Interviewer: What surface does this antibody fragment cover on its target, a putative bacterial xylanase?

Designer: A patch of strands and loops that mixes exposed aromatic and aliphatic side chains with glutamines and a few charges. Every structure and binding effect here is computed, and none of these binders has been made or tested.

Interviewer: The target sequence is: MLAASAASAAPRTWVNTATSKCLDSNGKGAVYALGCNGGPYQSWVSSQLNFGDQIQDVRTGRCLDSNGAKRVYTLPCNGGSYQQWQVTDQGPFGYQIQNVATGFCLDSNGGGSVYTHVCNGGNYQRWH

The starting heavy and light variable domains, each numbered sequentially, are: VH: EVQLVQSGAEVKKPGESLKISCKGSGYTFTDNLLHWVRQAPGQRLEWMGSIDTDSGSAAYNQKFKDRFVFSLDTSVSTAYLQISSLKAEDTAVYYCARLTTLAYDYWGQGTTVTVSS VL: DIQMTQSPSSVSASVGDRVTITCSASQGIRGVQNWYQQKPGKAPKLLIYHASTLQSGVPSRFSGSGSGTDFTLTISSLQPEDFATYYCQYVYNNQYTFGGGTKLEIK

The two are predicted to dock like this:
């Protein structure tokens, strides 16, 4: 019996705990946070990979990606460590989302910028 | 080649302070998190925390939030670990290590710290 | 918090023997698991990362396997230079947790 290579969860939003804004993207690969609108650019599918989740935008089919310069964007899905995220439950404070390649955590601010930063356990790095 | 070179051994008395350096070369120093790891005599390796060598932002294992401070001088590609109010239980070897893909691919040679009266 | 149980704590073996070291994490599924070698007086050296990927320059007699929370390091034909202490590490939820180590002595 050969096992499936990955499992997917149902689409969901990622709401920043500190700002209440939703993780959003566009067709050009930009990633930011906006007021939650229920649209497909704010809808993301997680799929299990070996060391973390692939996080794919429903509308664009592109995958959440980051780099050593802490920028966050989407690219065509490649299954690599820069597109793998450890999504871990923090209880009532939501989830921490840590990049497997860089060790930085997904972060945001009041202005709606999205980037990564050293993992600090704060509400700007928590997503629900 | 990637290298992390640490400052030399320190012998201190309780209550004193010290500052260990870790100088990186052979890679873009600001591209990776740098971690500090402690090993007390005969004990396992223990994670102390990390520093973003670009911004200087640090995160600490809760055990090490009190007397341990990470800092940088990026102009010379050097990270620092400062320990204040030294105690005998701070006797250990302290390592810096580069984080790549959630593994430590390069380590400093270690700095031996002995705290005794 | 995550605890790592590593066994055996020590092993004595002859050159040419096959040696197996195991490591278990107390929780966390799909964490990153790594193996390090540390010789007396020296810094640890990365042997295997992500459970089974050999670090560049590491001899092919070293191999890693496992998934979930249970992991194994195997040395297929022990060499004199393999005398060292071996540490597993598990990375999950921004916790970088080491096992207690396995001291390998060559007879």
């Amino acid at each position: 019996m050969l096992a499936a290579s990955a499992a997917s969860a149902a689409p969901r939003t990622w709401v920043n705990t500190a700002t209440s804004k939703c993780l959003d993207s566009n067709g050009k690969g930009a990633v930011y946070a906006l007021g939650c609108n229920g649209g497909p650019y704010q809808s993301w599918v997680s799929s299990q990979l070996n060391f973390g989740d692939q996080i794919q935008d429903v509308r664009t089919g592109r995958c959440l990606d980051s780099n050593g310069a802490k920028r966050v964007y989407t690219l065509p899905c490649n299954g690599g460590s820069y597109q793998q995220w450890q999504v871990t439950d923090q209880g009532p404070f939501g989830y921490q989302i840590q990049n497997v390649a860089t060790g930085f955590c997904l972060d945001s601010n009041g202005g709606g910028s999205v980037y990564t930063h050293v993992c600090n356990g704060g509400n700007y790095q928590r997503w629900h | 080649e990637v290298q992390l070179v640490q400052s030399g051994a320190e012998v201190k008395k309780p209550g004193e302070s010290l500052k260990i350096s870790c100088k990186g070369s052979g890679y873009t120093f600001t591209d990776n998190l740098l971690h500090w790891v402690r090993q007390a005599p005969g004990q396992r390796l223990e994670w102390m925390g990390s520093i973003d060598t670009d911004s200087g932002s640090a995160a600490y294992n809760q055990k090490f939030k009190d007397r341990f401070v990470f800092s940088l001088d990026t102009s010379v590609s050097t990270a620092y670990l400062q320990i204040s109010s030294l105690k005998a239980e701070d006797t250990a070897v302290y390592y810096c290590a580069r984080l790549t893909t959630l593994a430590y691919d390069y380590w400093g040679q270690g700095t031996t710290v002995t705290v005794s009266s | 918090d995550i605890q790592m149980t590593q066994s055996p704590s020590s092993v004595s073996a002859s050159v040419g023997d096959r040696v197996t070291i195991t490591c278990s994490a107390s929780q966390g599924i799909r964490g990153v698991q790594n193996w390090y070698q540390q010789k007396p007086g020296k810094a640890p050296k990365l042997l295997i990362y992500h459970a089974s990927t050999l670090q560049s320059g590491v001899p092919s007699r070293f191999s890693g396997s496992g998934s979930g929370t249970d992991f194994t390091l195997t040395i297929s034909s022990l060499q004199p230079e393999d005398f060292a202490t071996y540490y597993c590490q598990y990375v999950y939820n921004n916790q970088y947790t080491f096992g207690g180590g396995t001291k390998l002595e060559i007879k």

Does heavy D52->I with light N93->Y improve binding?

Designer: No, predicted binding is far worse, with no reliable pose. Heavy D52 forms a salt bridge with target K70, and light N93 hydrogen-bonds to target T88 and Q90. Both replacements are bulkier and may fit poorly, but I can't separate their effects.

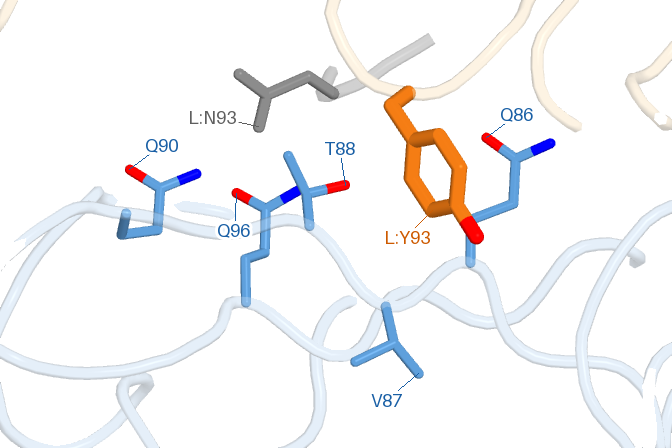
Light N93->Y near target T88 and Q90, with the old side chain gray, the new one orange and the target blue. These views use one predicted model apiece and draw its polar contacts as dashes; the discussion ignores those that don't recur across predictions.

Interviewer: What is your estimate for light V91->M with light Y92->F?

Designer: It weakens binding greatly, by this estimate, and the placement becomes uncertain. Light V91 bonds to target Q86 through its backbone, and light Y92 rests against target T88. Both contacts look possible after mutation, so they don't explain the loss.

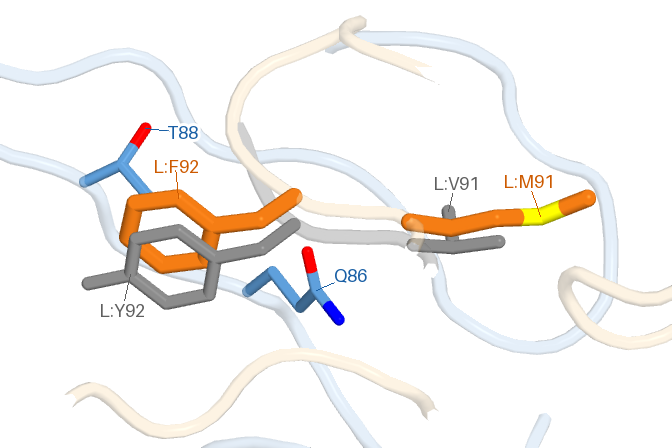
Light V91->M and Y92->F beside target Q86 and T88.

Interviewer: Is the mutant with heavy D31->E and heavy L102->F predicted to bind more strongly or more weakly?

Designer: More strongly, and it becomes the baseline. In CDR-H3, leucine lies against target V100 alone, whereas phenylalanine also reaches Q86, Q98, N99 and G103 and makes a backbone bond with V100. The broad ring plausibly covers this surface better. Heavy 31 only grazes target G68 either way.

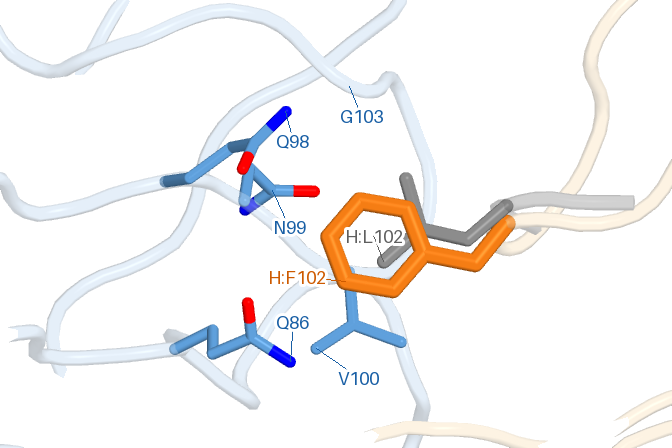
Heavy L102->F among target Q86, Q98, N99, V100 and G103.

Interviewer: How do light R30->Y and light G31->N affect the bound state?

Designer: They are predicted to stabilise it, and both carry forward. In CDR-L1, tyrosine trades arginine's salt bridge with target D53 for hydrogen bonds to D53 and the V87 backbone, and spreads over F51, G52 and Q86. Asparagine adds contact with target F51 and a backbone bond to N50. Either mutation could contribute.

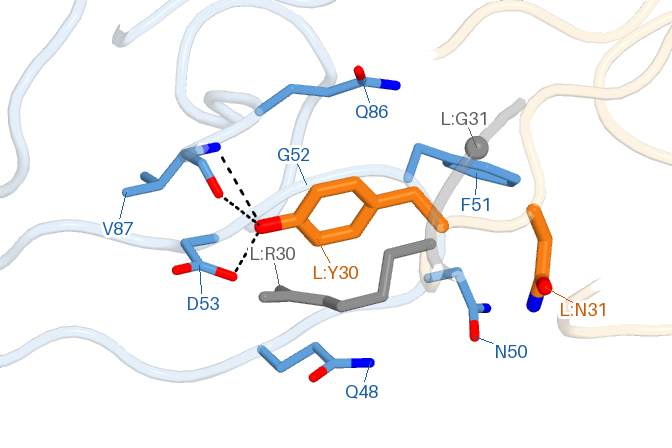
Light R30->Y and G31->N with target N50, F51, D53 and V87.

Interviewer: How would binding shift with heavy S57->R and light Y30->I?

Designer: It would likely weaken sharply, and no dependable pose emerges. Isoleucine lacks the ring and hydroxyl that light Y30 uses around target F51 and D53. Arginine may also be too large where heavy S57 bonds to target H117.

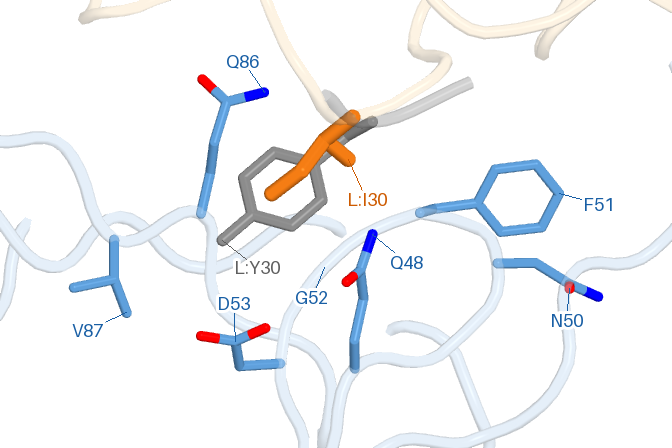
Light Y30->I near target F51, D53 and Q86.

Interviewer: Tell me if heavy F102->Q with light N94->Y compromises binding.

Designer: Yes, severely in the prediction, which can't settle on a pose. Glutamine removes the ring lying against target V100 and G103. Tyrosine replaces a compact CDR-L3 amide that bonds to target Q98 and touches C119. Either loss might be enough.

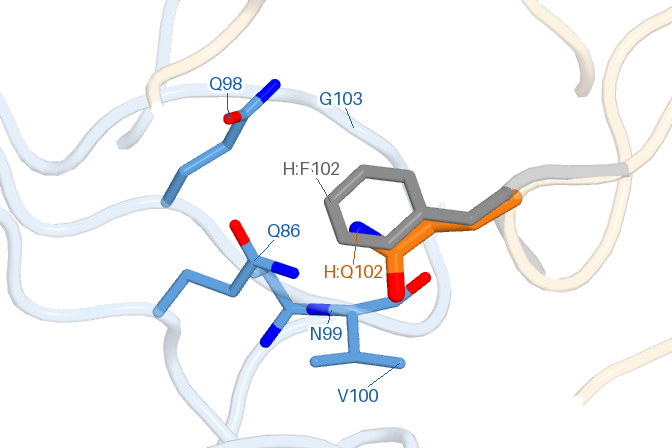
Heavy F102->Q near target Q98, V100 and G103.

Interviewer: Does heavy T100->V with light N93->S bind better?

Designer: No, predicted binding stays about the same, so the baseline stands. Serine loses the hydrogen bond to target T88 but keeps those to Q86 and Q90, suggesting a small polar residue suffices. Heavy 100 just brushes target A101 in both forms.

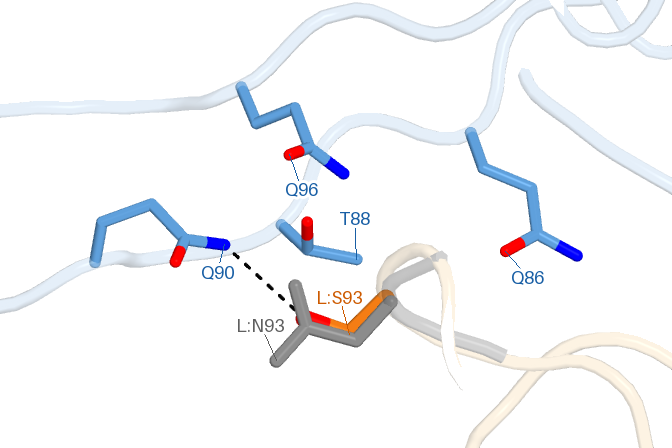
Light N93->S beside target Q86, T88 and Q90.

Interviewer: Your best estimate for heavy S55->D with light Y30->F?

Designer: Weaker, by this estimate, so neither is kept. Aspartate gains a salt bridge with target K70. Phenylalanine retains most of the packing but loses the bonds to target D53 and V87, which suggests the tyrosine hydroxyl matters.

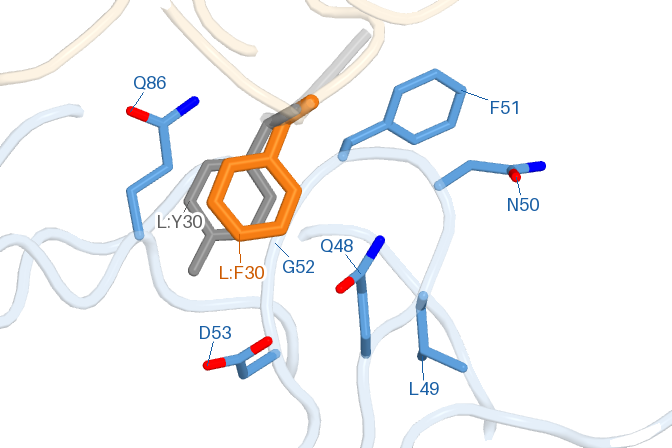
Light Y30->F near target Q48, F51 and D53.

Interviewer: Which way is heavy A59->I with light Y92->N predicted to move binding?

Designer: It is predicted to weaken it. Isoleucine fills in against target V118, C119 and N120, where alanine hardly reaches, but asparagine largely loses tyrosine's contact with target T88. That loss may outweigh the new packing.

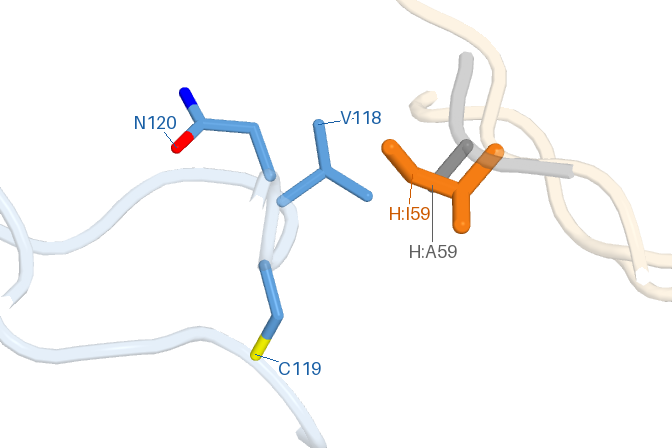
Heavy A59->I beside target V118, C119 and N120.

Interviewer: What do heavy F102->V and light H50->R do to the bound state?

Designer: The modelled complex is greatly destabilised, with no trustworthy pose. Valine is probably too short to span target Q86 to G103, and a long, charged arginine may suit target F51 less well than histidine's ring.

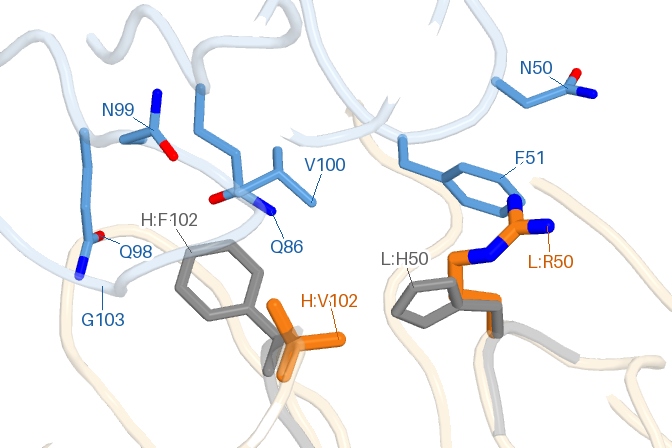
Heavy F102->V and light H50->R with target F51, Q86, V100 and G103.

Interviewer: How would binding respond to heavy D54->E and heavy T101->H?

Designer: It would probably strengthen, and this mutant is the new baseline. Glutamate preserves the salt bridge with target K70. Histidine keeps the backbone bond to target A101 and adds packing against A101 and Y82. That is a plausible source of the gain, though the mutations come together.

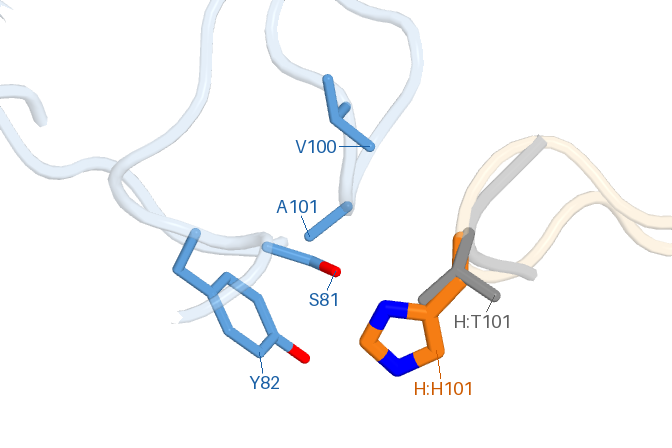
Heavy T101->H near target S81, Y82 and A101.

Interviewer: Does heavy D52->I with heavy T100->L compromise binding?

Designer: Yes, the predicted loss is large, and the pose is unresolved. Heavy D52 pairs with target K70 and sits against F104 and V118, while heavy T100 scarcely meets the target. Both mutants carrying heavy I52 fare badly, hinting that its branched bulk fits poorly.

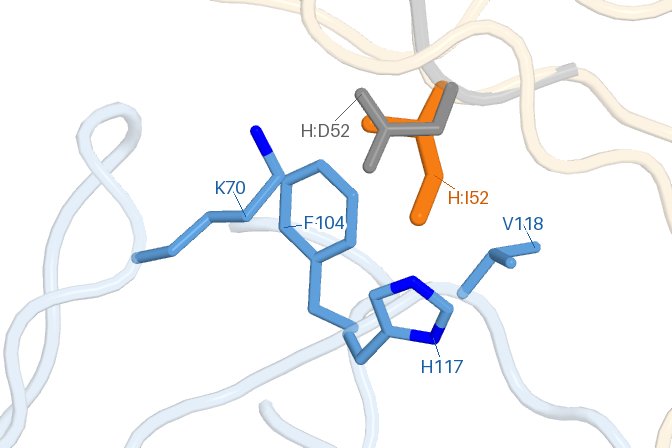
Heavy D52->I among target K70, F104 and V118.

Interviewer: Do light Y30->N and light N94->L help?

Designer: No, predicted binding falls steeply, without a convincing pose. Asparagine can't match tyrosine's coverage of target F51 and Q86, and leucine's side chain can't hydrogen-bond to target Q98.

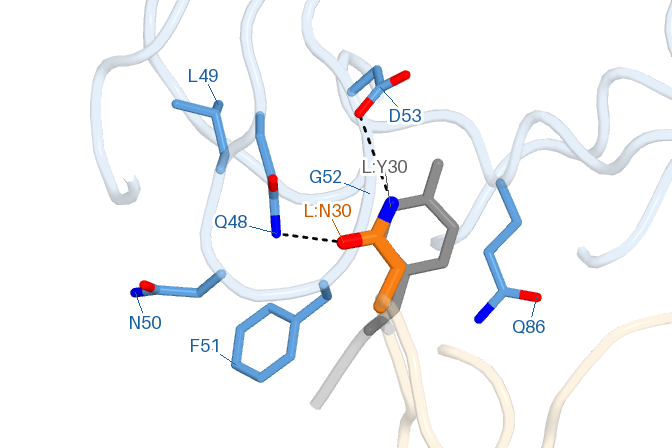
Light Y30->N near target F51, D53 and Q86.

Interviewer: How do you estimate heavy E31->D with light N31->G?

Designer: Much weaker, by this estimate, with no clear placement. Both restore starting residues. Aspartate shortens the side chain now touching target G68, while glycine gives up packing on target F51 and may loosen the loop bonded to N50. At least one of those earlier mutations seems to matter.

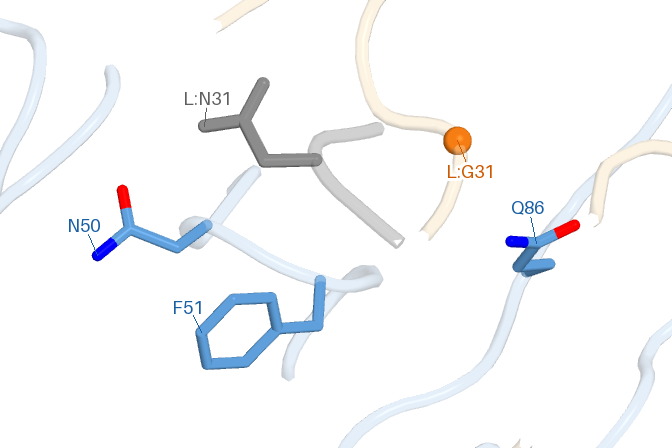
Light N31->G beside target N50 and F51.

Interviewer: Is heavy L33->P with light Y92->E predicted to strengthen or weaken binding?

Designer: Predicted to weaken it. Proline keeps leucine's contact with target F104 but loses G103 and V118. Glutamate, like asparagine earlier, makes little contact with target T88. Thinner packing at both sites is a likely cause.

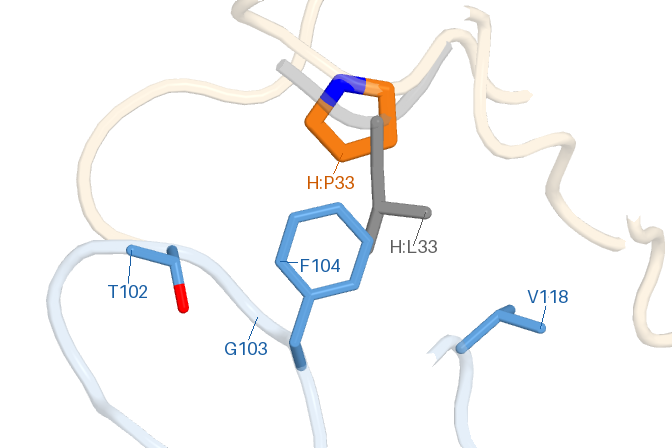
Heavy L33->P near target G103, F104 and V118.

Interviewer: How do light Y30->R and light N94->Y change the bound state?

Designer: It is strongly destabilised in the prediction, with no credible pose. Arginine gives up the ring against target F51, yet the starting design holds a pose with it. That casts suspicion on tyrosine crowding the site by target Q98, as every replacement of light N94 accompanies a large loss.

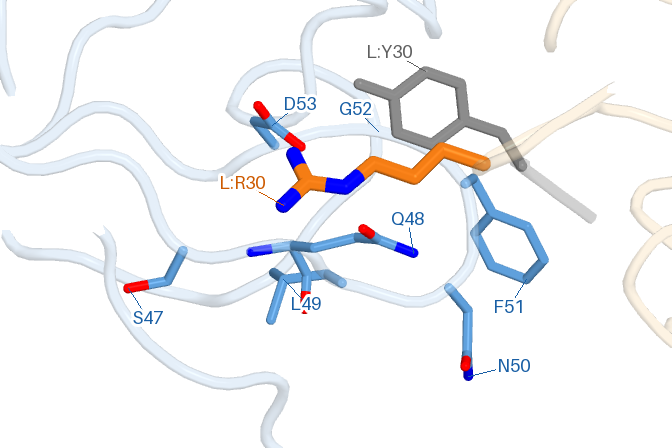
Light Y30->R near target Q48, F51 and D53.

Interviewer: How would binding shift with heavy D52->G and heavy S57->T?

Designer: It would probably strengthen, and both are kept. Glycine surrenders a salt bridge with target K70, so that bridge appears dispensable here. Threonine bonds to target H117 and presses against V118, both of which serine only skims in the baseline. The heavy T30 backbone also gains a bond to target K70, perhaps because glycine frees space.

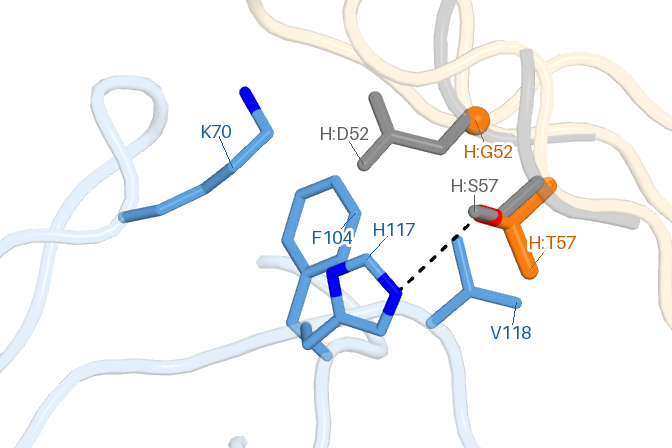
Heavy D52->G and S57->T with target K70, F104, H117 and V118.

Interviewer: Which design is best overall?

Designer: That last mutant, with a confidently modelled interface and far better predicted binding than the start. It carries heavy D31->E, D52->G, D54->E, S57->T, T101->H and L102->F, plus light R30->Y and G31->N.

Its sequence is: VH: EVQLVQSGAEVKKPGESLKISCKGSGYTFTENLLHWVRQAPGQRLEWMGSIGTESGTAAYNQKFKDRFVFSLDTSVSTAYLQISSLKAEDTAVYYCARLTHFAYDYWGQGTTVTVSS VL: DIQMTQSPSSVSASVGDRVTITCSASQGIYNVQNWYQQKPGKAPKLLIYHASTLQSGVPSRFSGSGSGTDFTLTISSLQPEDFATYYCQYVYNNQYTFGGGTKLEIK

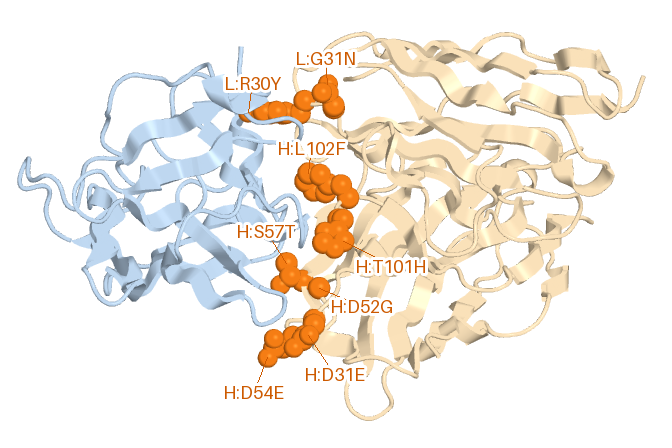
The final complex, with the target pale blue, the binder pale orange and side chains that differ from the start as orange spheres.

Interviewer: What does this target want from a binder?

Designer: The predictions favor rings at three positions: tyrosine at light 30, reaching target F51 and D53; phenylalanine at heavy 102, by target V100; and histidine at heavy 101, against target Y82. They also favor packing from heavy L33 on target F104, light Y92 on target T88, and light N31 and H50 on target F51.

Among polar contacts, they favor an acid at heavy 54 for target K70, threonine at heavy 57 for target H117, a small polar residue at light 93, and asparagine at light 94 for target Q98.

They disfavor removing those rings, putting isoleucine at heavy 52 where glycine serves, and placing bulky side chains at light 93 or 94. Since the mutations all come in pairs, each single-position preference remains an inference.